The target is a cold-shock protein from Cellvibrionales, a member of a family known for binding single-stranded nucleic acids.

Target sequence: MNLSNVSFSLPRRRKAAEGREIGTVKWFSGSKGFGFITRDNGEEIFVHFRSMQKDSKRLGPGLDVEYAIVEGDKGPEAADVVVV

The binder is a nanobody, numbered sequentially along its chain, and starts as: QVKLQESGGGLVQPGESLTLSCAVSVRNPGDWILGWYRQAPGKQREMVASIVGDNLTFYLDSVKGRFTVSRDNTKNTVKLQMNSLKPEDTAIYYCNAENVGSTGNKEYWGQGTQVTVSS

The site spans the target's strand residues W27, F28, S29, F34, F36, E44 and F46 and loop residues S31, K32 and K74. The nanobody meets the aromatic rings mainly with CDR1 and CDR2, and the polar S29, S31 and K32 mainly with CDR3. Every structure and binding effect here comes from computation, not measurement. Each step mutates the nanobody and is compared with the best design so far.

## Step 1: L56H, E98M, G101D

L56 rests against the target's F36 and K74, E98 hydrogen-bonds to its S29 and S31 and forms a salt bridge with K32, and G101 has no steady contact. Predicted binding is weakened. H56 and D101 make no lasting contact, while M98 lies against target W27 and K32. Lost packing and lost charge pairing could both contribute.

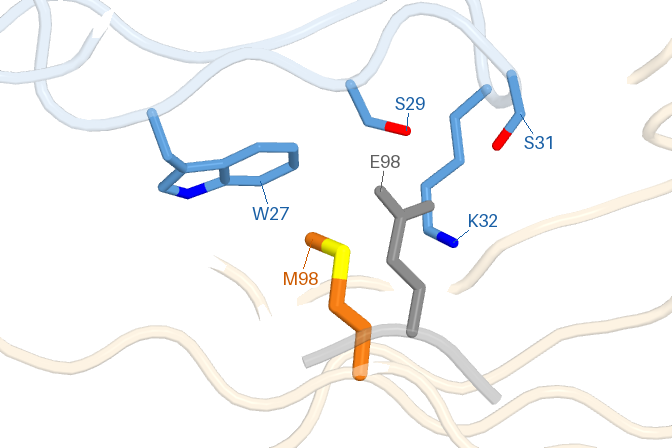
E98M is shown with target W27, S29, S31 and K32, with the old side chain gray, the new one orange and target residues blue. Each close-up shows one of several predicted models, with close polar atoms joined by dashes; a bond that most other predictions lack is treated as absent in the text.

## Step 2: L56G

This removes the CDR2 side chain touching the target's F36 and K74. Judged against the best design so far, L56G confers diminished predicted binding. Glycine reaches neither residue. Although the binder's F58 now touches F36, it apparently cannot replace a hydrophobic side chain at 56.

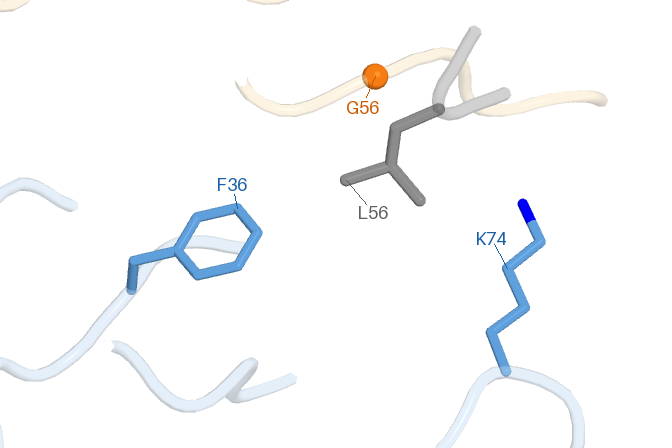
L56G is shown with target F36 and K74.

## Step 3: I33T

I33, in CDR1, nestles against the target's W27, K32 and F34. This variant is expected to bind worse. Threonine keeps only K32, suggesting that a smaller, more polar side chain covers the neighboring rings poorly.

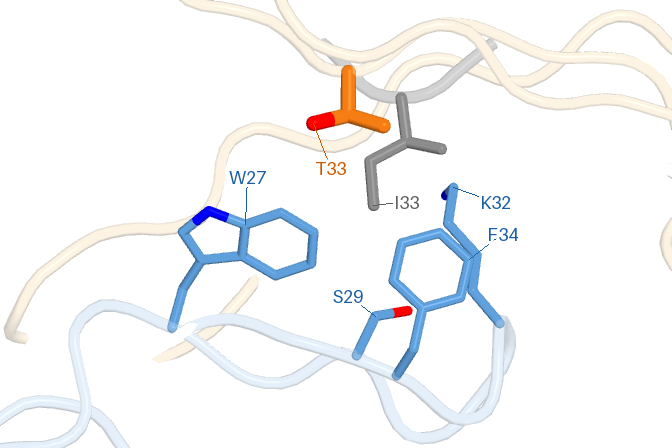
I33T is shown with target W27, S29, K32 and F34.

## Step 4: I33N, F58W, E107S

I33 touches the target's W27, K32 and F34, F58 touches F34 and F46, and E107 bonds to S31 and K32. The model suggests that these mutations leave affinity far lower. It cannot place the variant reliably, so added polarity at 33, bulk at 58 and lost charge at 107 are only possible explanations.

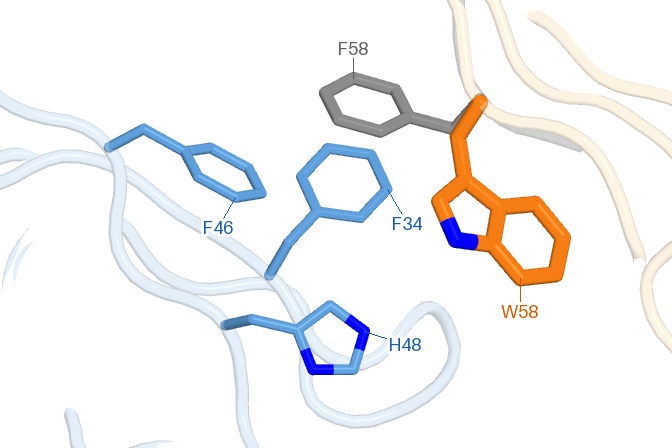
F58W is shown with target F34, F46 and H48, with the variant laid onto the earlier pose.

## Step 5: L56F

The leucine at 56 contacts the target's F36 and K74. With phenylalanine, predicted binding is improved. F56 keeps both partners and also reaches target F46, so its broader ring probably covers more of the aromatic surface. L56F is carried forward.

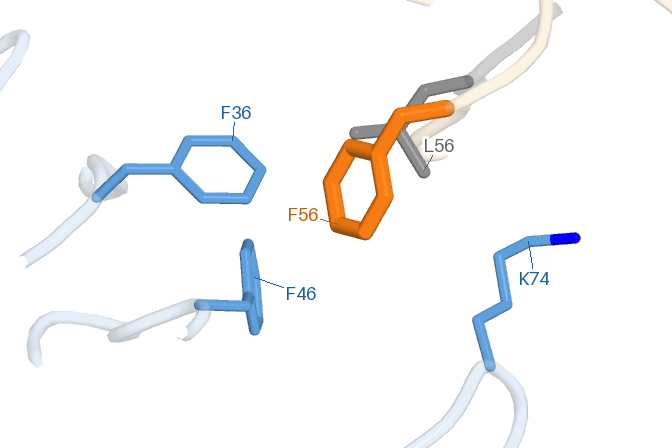
L56F is shown with target F36, F46 and K74.

## Step 6: I33Y, V52T, E98D

I33 and V52 share the target's W27 and F34, I33 also meets K32, and E98 bonds to S29, S31 and K32. Together the mutations confer greatly diminished predicted binding. No dependable pose emerges. Tyrosine may crowd the site, threonine adds polarity beside rings, and aspartate has less reach than glutamate.

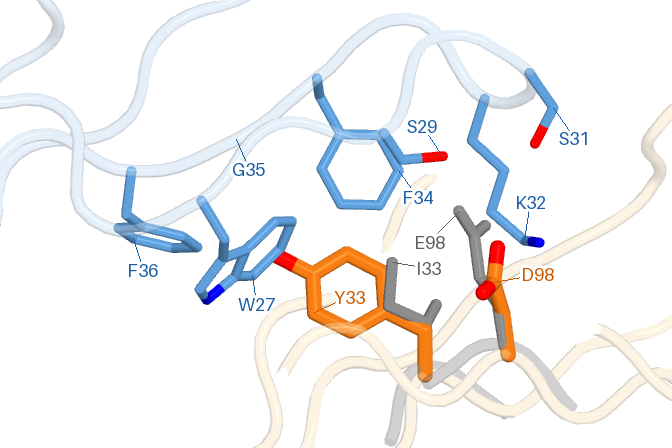
I33Y and E98D are shown with target W27, S29, S31, K32 and F34, with the variant laid onto the earlier pose.

## Step 7: V52P

V52, in CDR2, sits against the target's W27 and F34. The proline variant is predicted to bind worse. P52 touches the same rings, while the binder's T57 gains a backbone hydrogen bond to target K74 and its Y37 loses contact with K32. These changes offer no clear explanation.

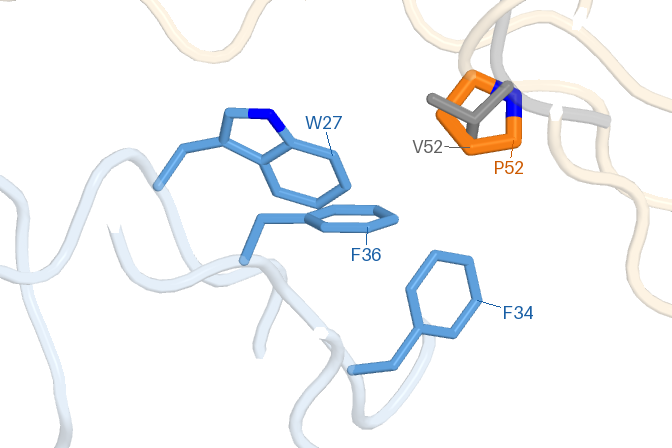
V52P is shown with target W27, F34 and F36.

## Step 8: V100I

V100, in CDR3, leans on the target's W27. The model leaves affinity about where it was. Isoleucine touches the same ring, and its extra carbon seems to add nothing. Valine stays.

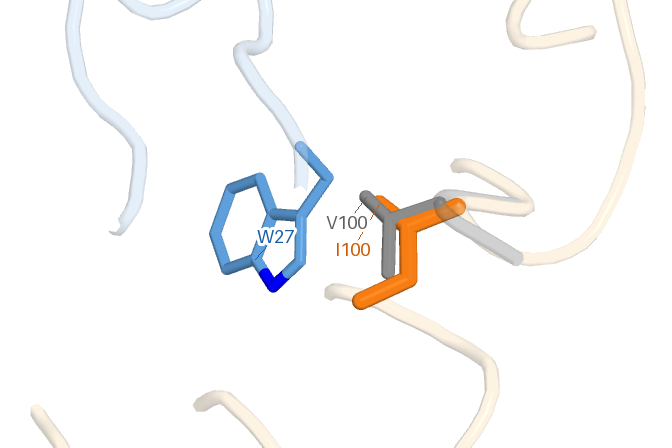
V100I is shown with target W27.

## Step 9: F58N, V100Y, N105H

In the best design so far, F58 touches the target's F34, F46 and H48, V100 touches W27, and N105 grazes G30. Predicted binding is weakened. The pose shifts: N58 hydrogen-bonds to target H48 and the K32 backbone but leaves F46, Y100 adds a bond to the F28 backbone, and H105 has no steady partner. The new bonds may not repay the losses, which include the salt bridge from binder E107 to K32.

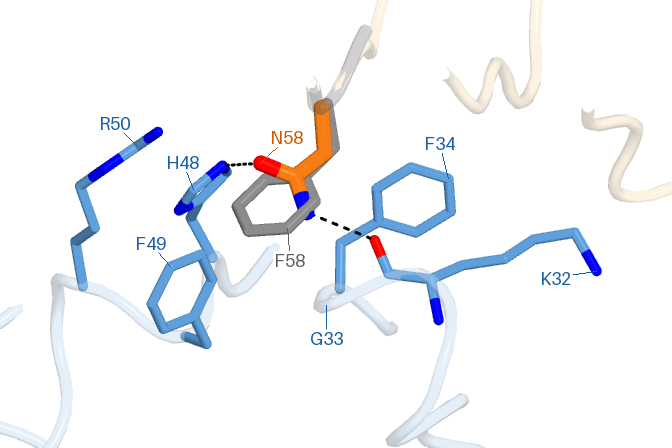
F58N is shown with target K32, F34 and H48, with the old binder laid onto the new pose.

## Step 10: S50Y, T57L, N105F

S50 lies against the target's F34, while T57 and N105 only brush its K74 and G30, respectively. The combination confers greatly diminished predicted binding. Y50 still touches F34, F105 meets target F28, and L57 has no steady contact. The binder's F56 loses K74, but that hardly explains so large a drop.

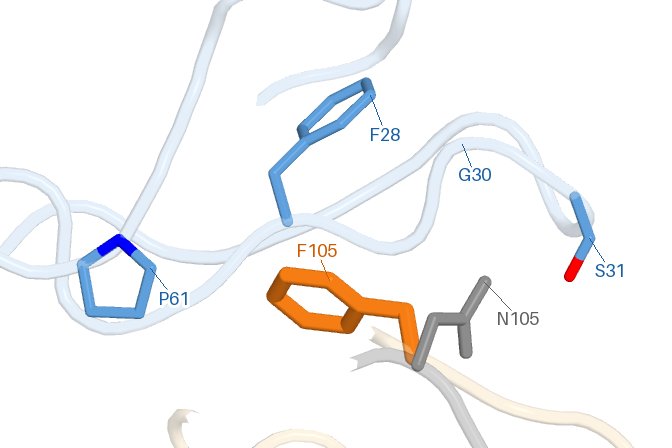
N105F is shown with target F28, G30, S31 and P61.

## Step 11: I33Y, F56V, N96Y

I33 contacts the target's W27, K32 and F34, F56 covers F36, F46 and K74, and N96 hydrogen-bonds to K32. This variant is expected to bind far worse. Its placement is uncertain. The tyrosines could crowd K32, and valine may be too short to do the work of F56.

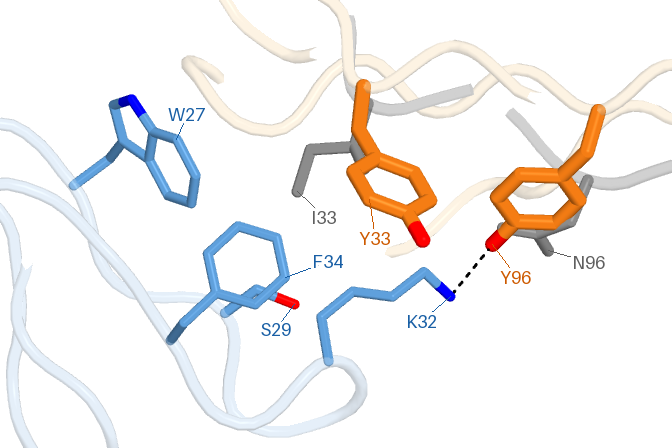
I33Y and N96Y are shown with target W27, S29, K32 and F34.

## Step 12: I33L, V100I, N105E

I33 touches the target's W27, K32 and F34, V100 touches W27, and N105 skims G30. The model puts affinity far lower. L33 loses F34, I100 keeps W27, and E105 forms a salt bridge with the target's R58. Since V100I alone was neutral, suspicion falls on the altered branching at 33 or the new charge at 105.

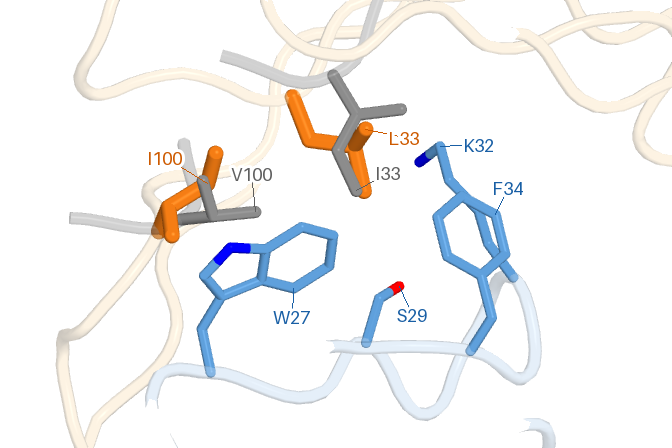
I33L and V100I are shown with target W27, S29, K32 and F34.

## Step 13: S50D, V52L, N105S

S50 and V52 both meet the target's F34, V52 also meets W27, and N105 lightly contacts G30. Predicted binding is greatly weakened. The model finds no trustworthy arrangement. A charge beside F34 or a longer side chain at 52 could be responsible.

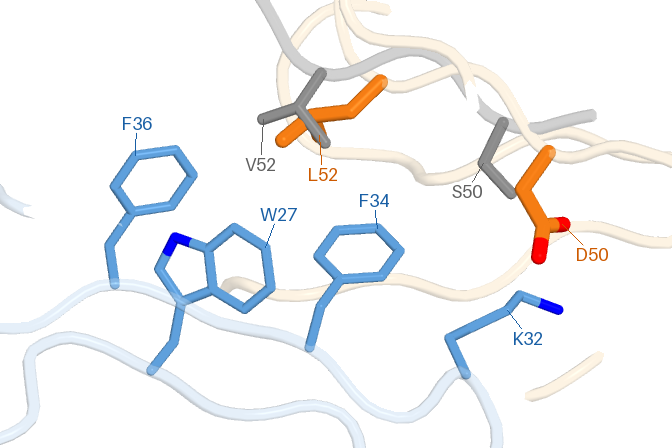
V52L and S50D are shown with target W27, K32, F34 and F36.

## Step 14: S50D, F56I, T57G

S50 touches the target's F34, F56 spans F36, F46 and K74, and T57 grazes K74. These mutations confer greatly diminished predicted binding. The complex is again unresolved. Losing the ring at 56 plausibly matters, though the new charge and a more flexible backbone may too.

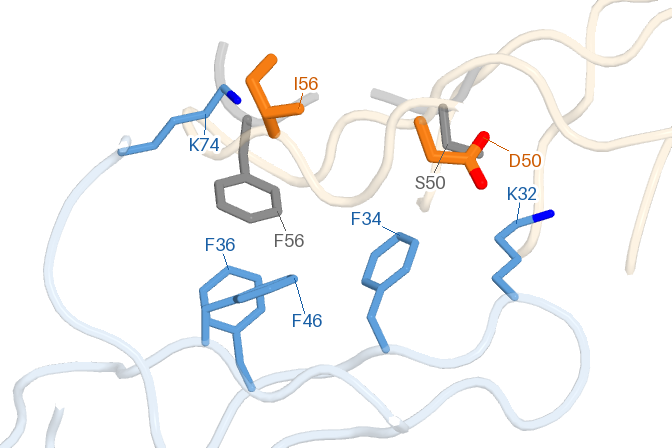
F56I and S50D are shown with target K32, F34, F36, F46 and K74.

## Step 15: D54N, F58L, S102G

D54 and S102 have no steady contacts, while F58 touches the target's F34, F46 and H48. This variant is predicted to bind better. L58 keeps F34 and F46 but releases H48, and N54 and G102 still lack partners. Leucine may fit more easily, or removing the charge at 54 may ease the approach to target E44. All three mutations are carried forward.

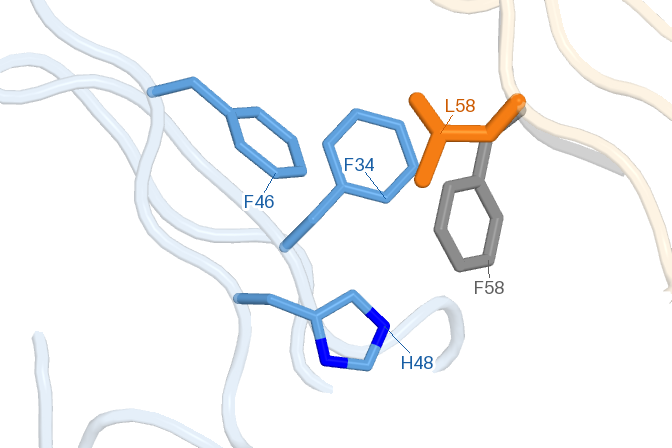
F58L is shown with target F34, F46 and H48.

## Step 16: S50D, T57S, N105M

S50 rests on the target's F34, while T57 now hydrogen-bonds to K74 and N105 to the F28 backbone. The model suggests lower affinity than before. D50 touches target K32 and F34 without forming a salt bridge, S57 scarcely reaches K74, and M105 lies against F28 and S29. Giving up those hydrogen bonds and placing an unpaired charge are both plausible costs.

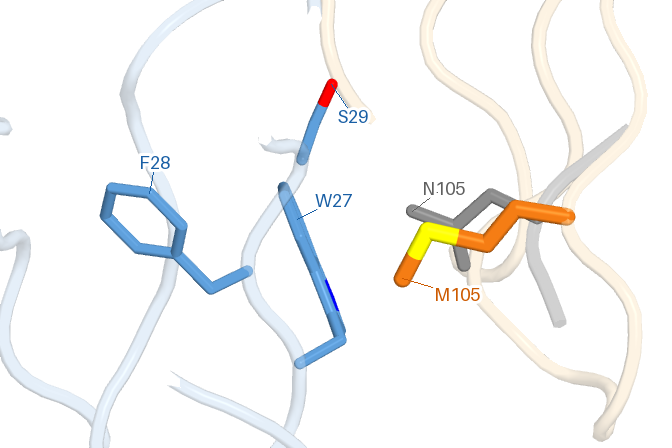
N105M is shown with target W27, F28 and S29.

## Step 17: G30R, V52P, L58V

The binder's G30 has no steady contact, V52 touches the target's W27 and F34, and L58 touches F34 and F46. Predicted binding is improved. R30 finds no partner, and P52 and V58 keep their predecessors' contacts. The binder's I33 loses F34, but its N54 now meets target F36 and hydrogen-bonds to E44, perhaps because CDR2 settles differently.

V52P alone was unfavorable in step 7, so its effect may depend on its neighbors, or the other mutations may outweigh it. All three are carried forward.

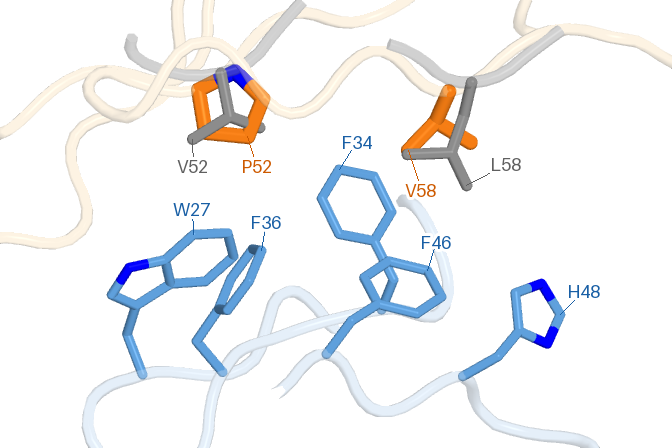
V52P and L58V are shown with target W27, F34, F36, F46 and H48.

## Step 18: I33E, N96D, E107Q

I33 contacts the target's W27 and K32, N96 hydrogen-bonds to K32, and E107 bonds to S31 and K32. The set confers greatly diminished predicted binding. E33 and D96 both form salt bridges with K32, but W27 loses its contact with position 33 and Q107 only brushes S31 and K32. Clustering more acids around one lysine seems a poor trade for those losses.

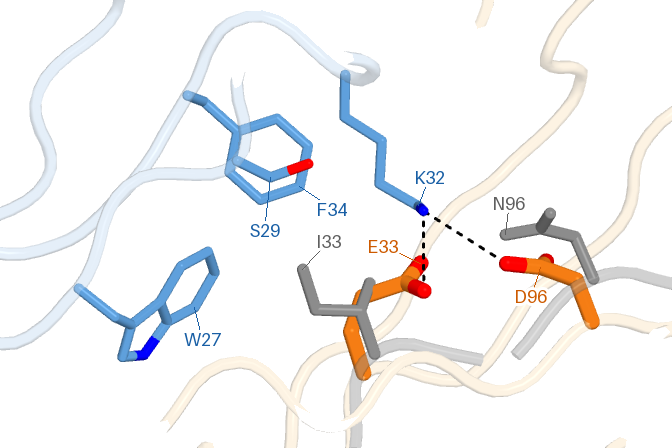
I33E and N96D are shown with target W27, S29, K32 and F34.

## Step 19: F56W, E98S, E107S

F56 covers the target's F36, F46 and K74, while E98 and E107 pair with K32 and hydrogen-bond to nearby target serines. This variant is expected to bind far worse. It cannot be positioned with confidence. Removing both acids is a likely cause, so tryptophan cannot be judged separately.

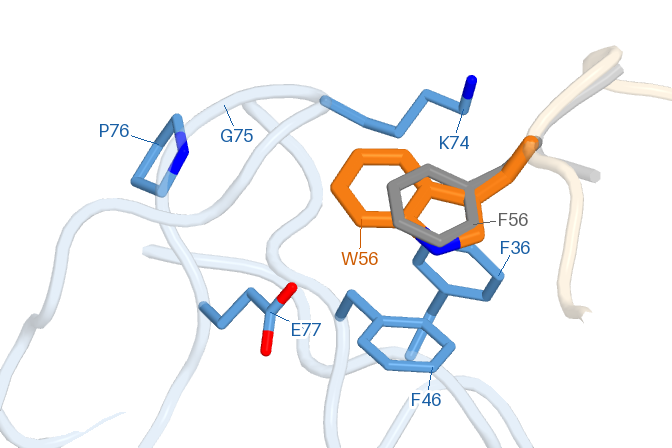
F56W is shown with target F36, F46, K74 and nearby G75, P76 and E77.

## What the target wants

The best design overall comes from step 17 and carries G30R, V52P, D54N, L56F, F58V and S102G. It is predicted to bind far better than the start, with a confidently modelled interface.

Final sequence: QVKLQESGGGLVQPGESLTLSCAVSVRNPRDWILGWYRQAPGKQREMVASIPGNNFTVYLDSVKGRFTVSRDNTKNTVKLQMNSLKPEDTAIYYCNAENVGGTGNKEYWGQGTQVTVSS

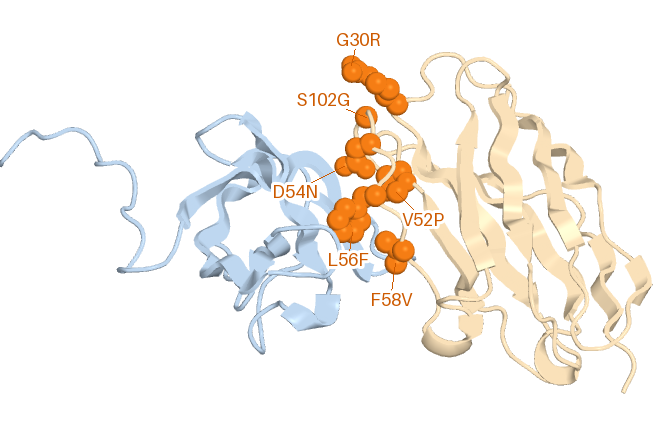
The final complex is shown with the target pale blue, the binder pale orange and side chains that differ from the start as orange spheres.

The predictions favor well-fitted hydrophobic cover for the target's rings. Phenylalanine at binder position 56, spanning target F36, F46 and K74, is the only gain traced to a single mutation. Isoleucine at 33 and valine or isoleucine at 100 suit W27. Compact nonpolar residues at 52 and 58 suit F34, although proline at 52 and leucine or valine at 58 appear in improved designs only alongside other changes.

They also favor keeping the polar network: binder E98 and E107 reaching target S31 and K32, with N96 bonding to K32. At the edges, binder N54, T57 and N105 hydrogen-bond to target E44, K74 and the F28 backbone, respectively.

The predictions discourage replacing I33, shrinking position 56, removing the CDR3 glutamates, or putting charge or bulk at 50, though much of that evidence comes from combined mutations. A new hydrogen bond or salt bridge is no guarantee of progress, especially when it comes at the expense of existing contacts.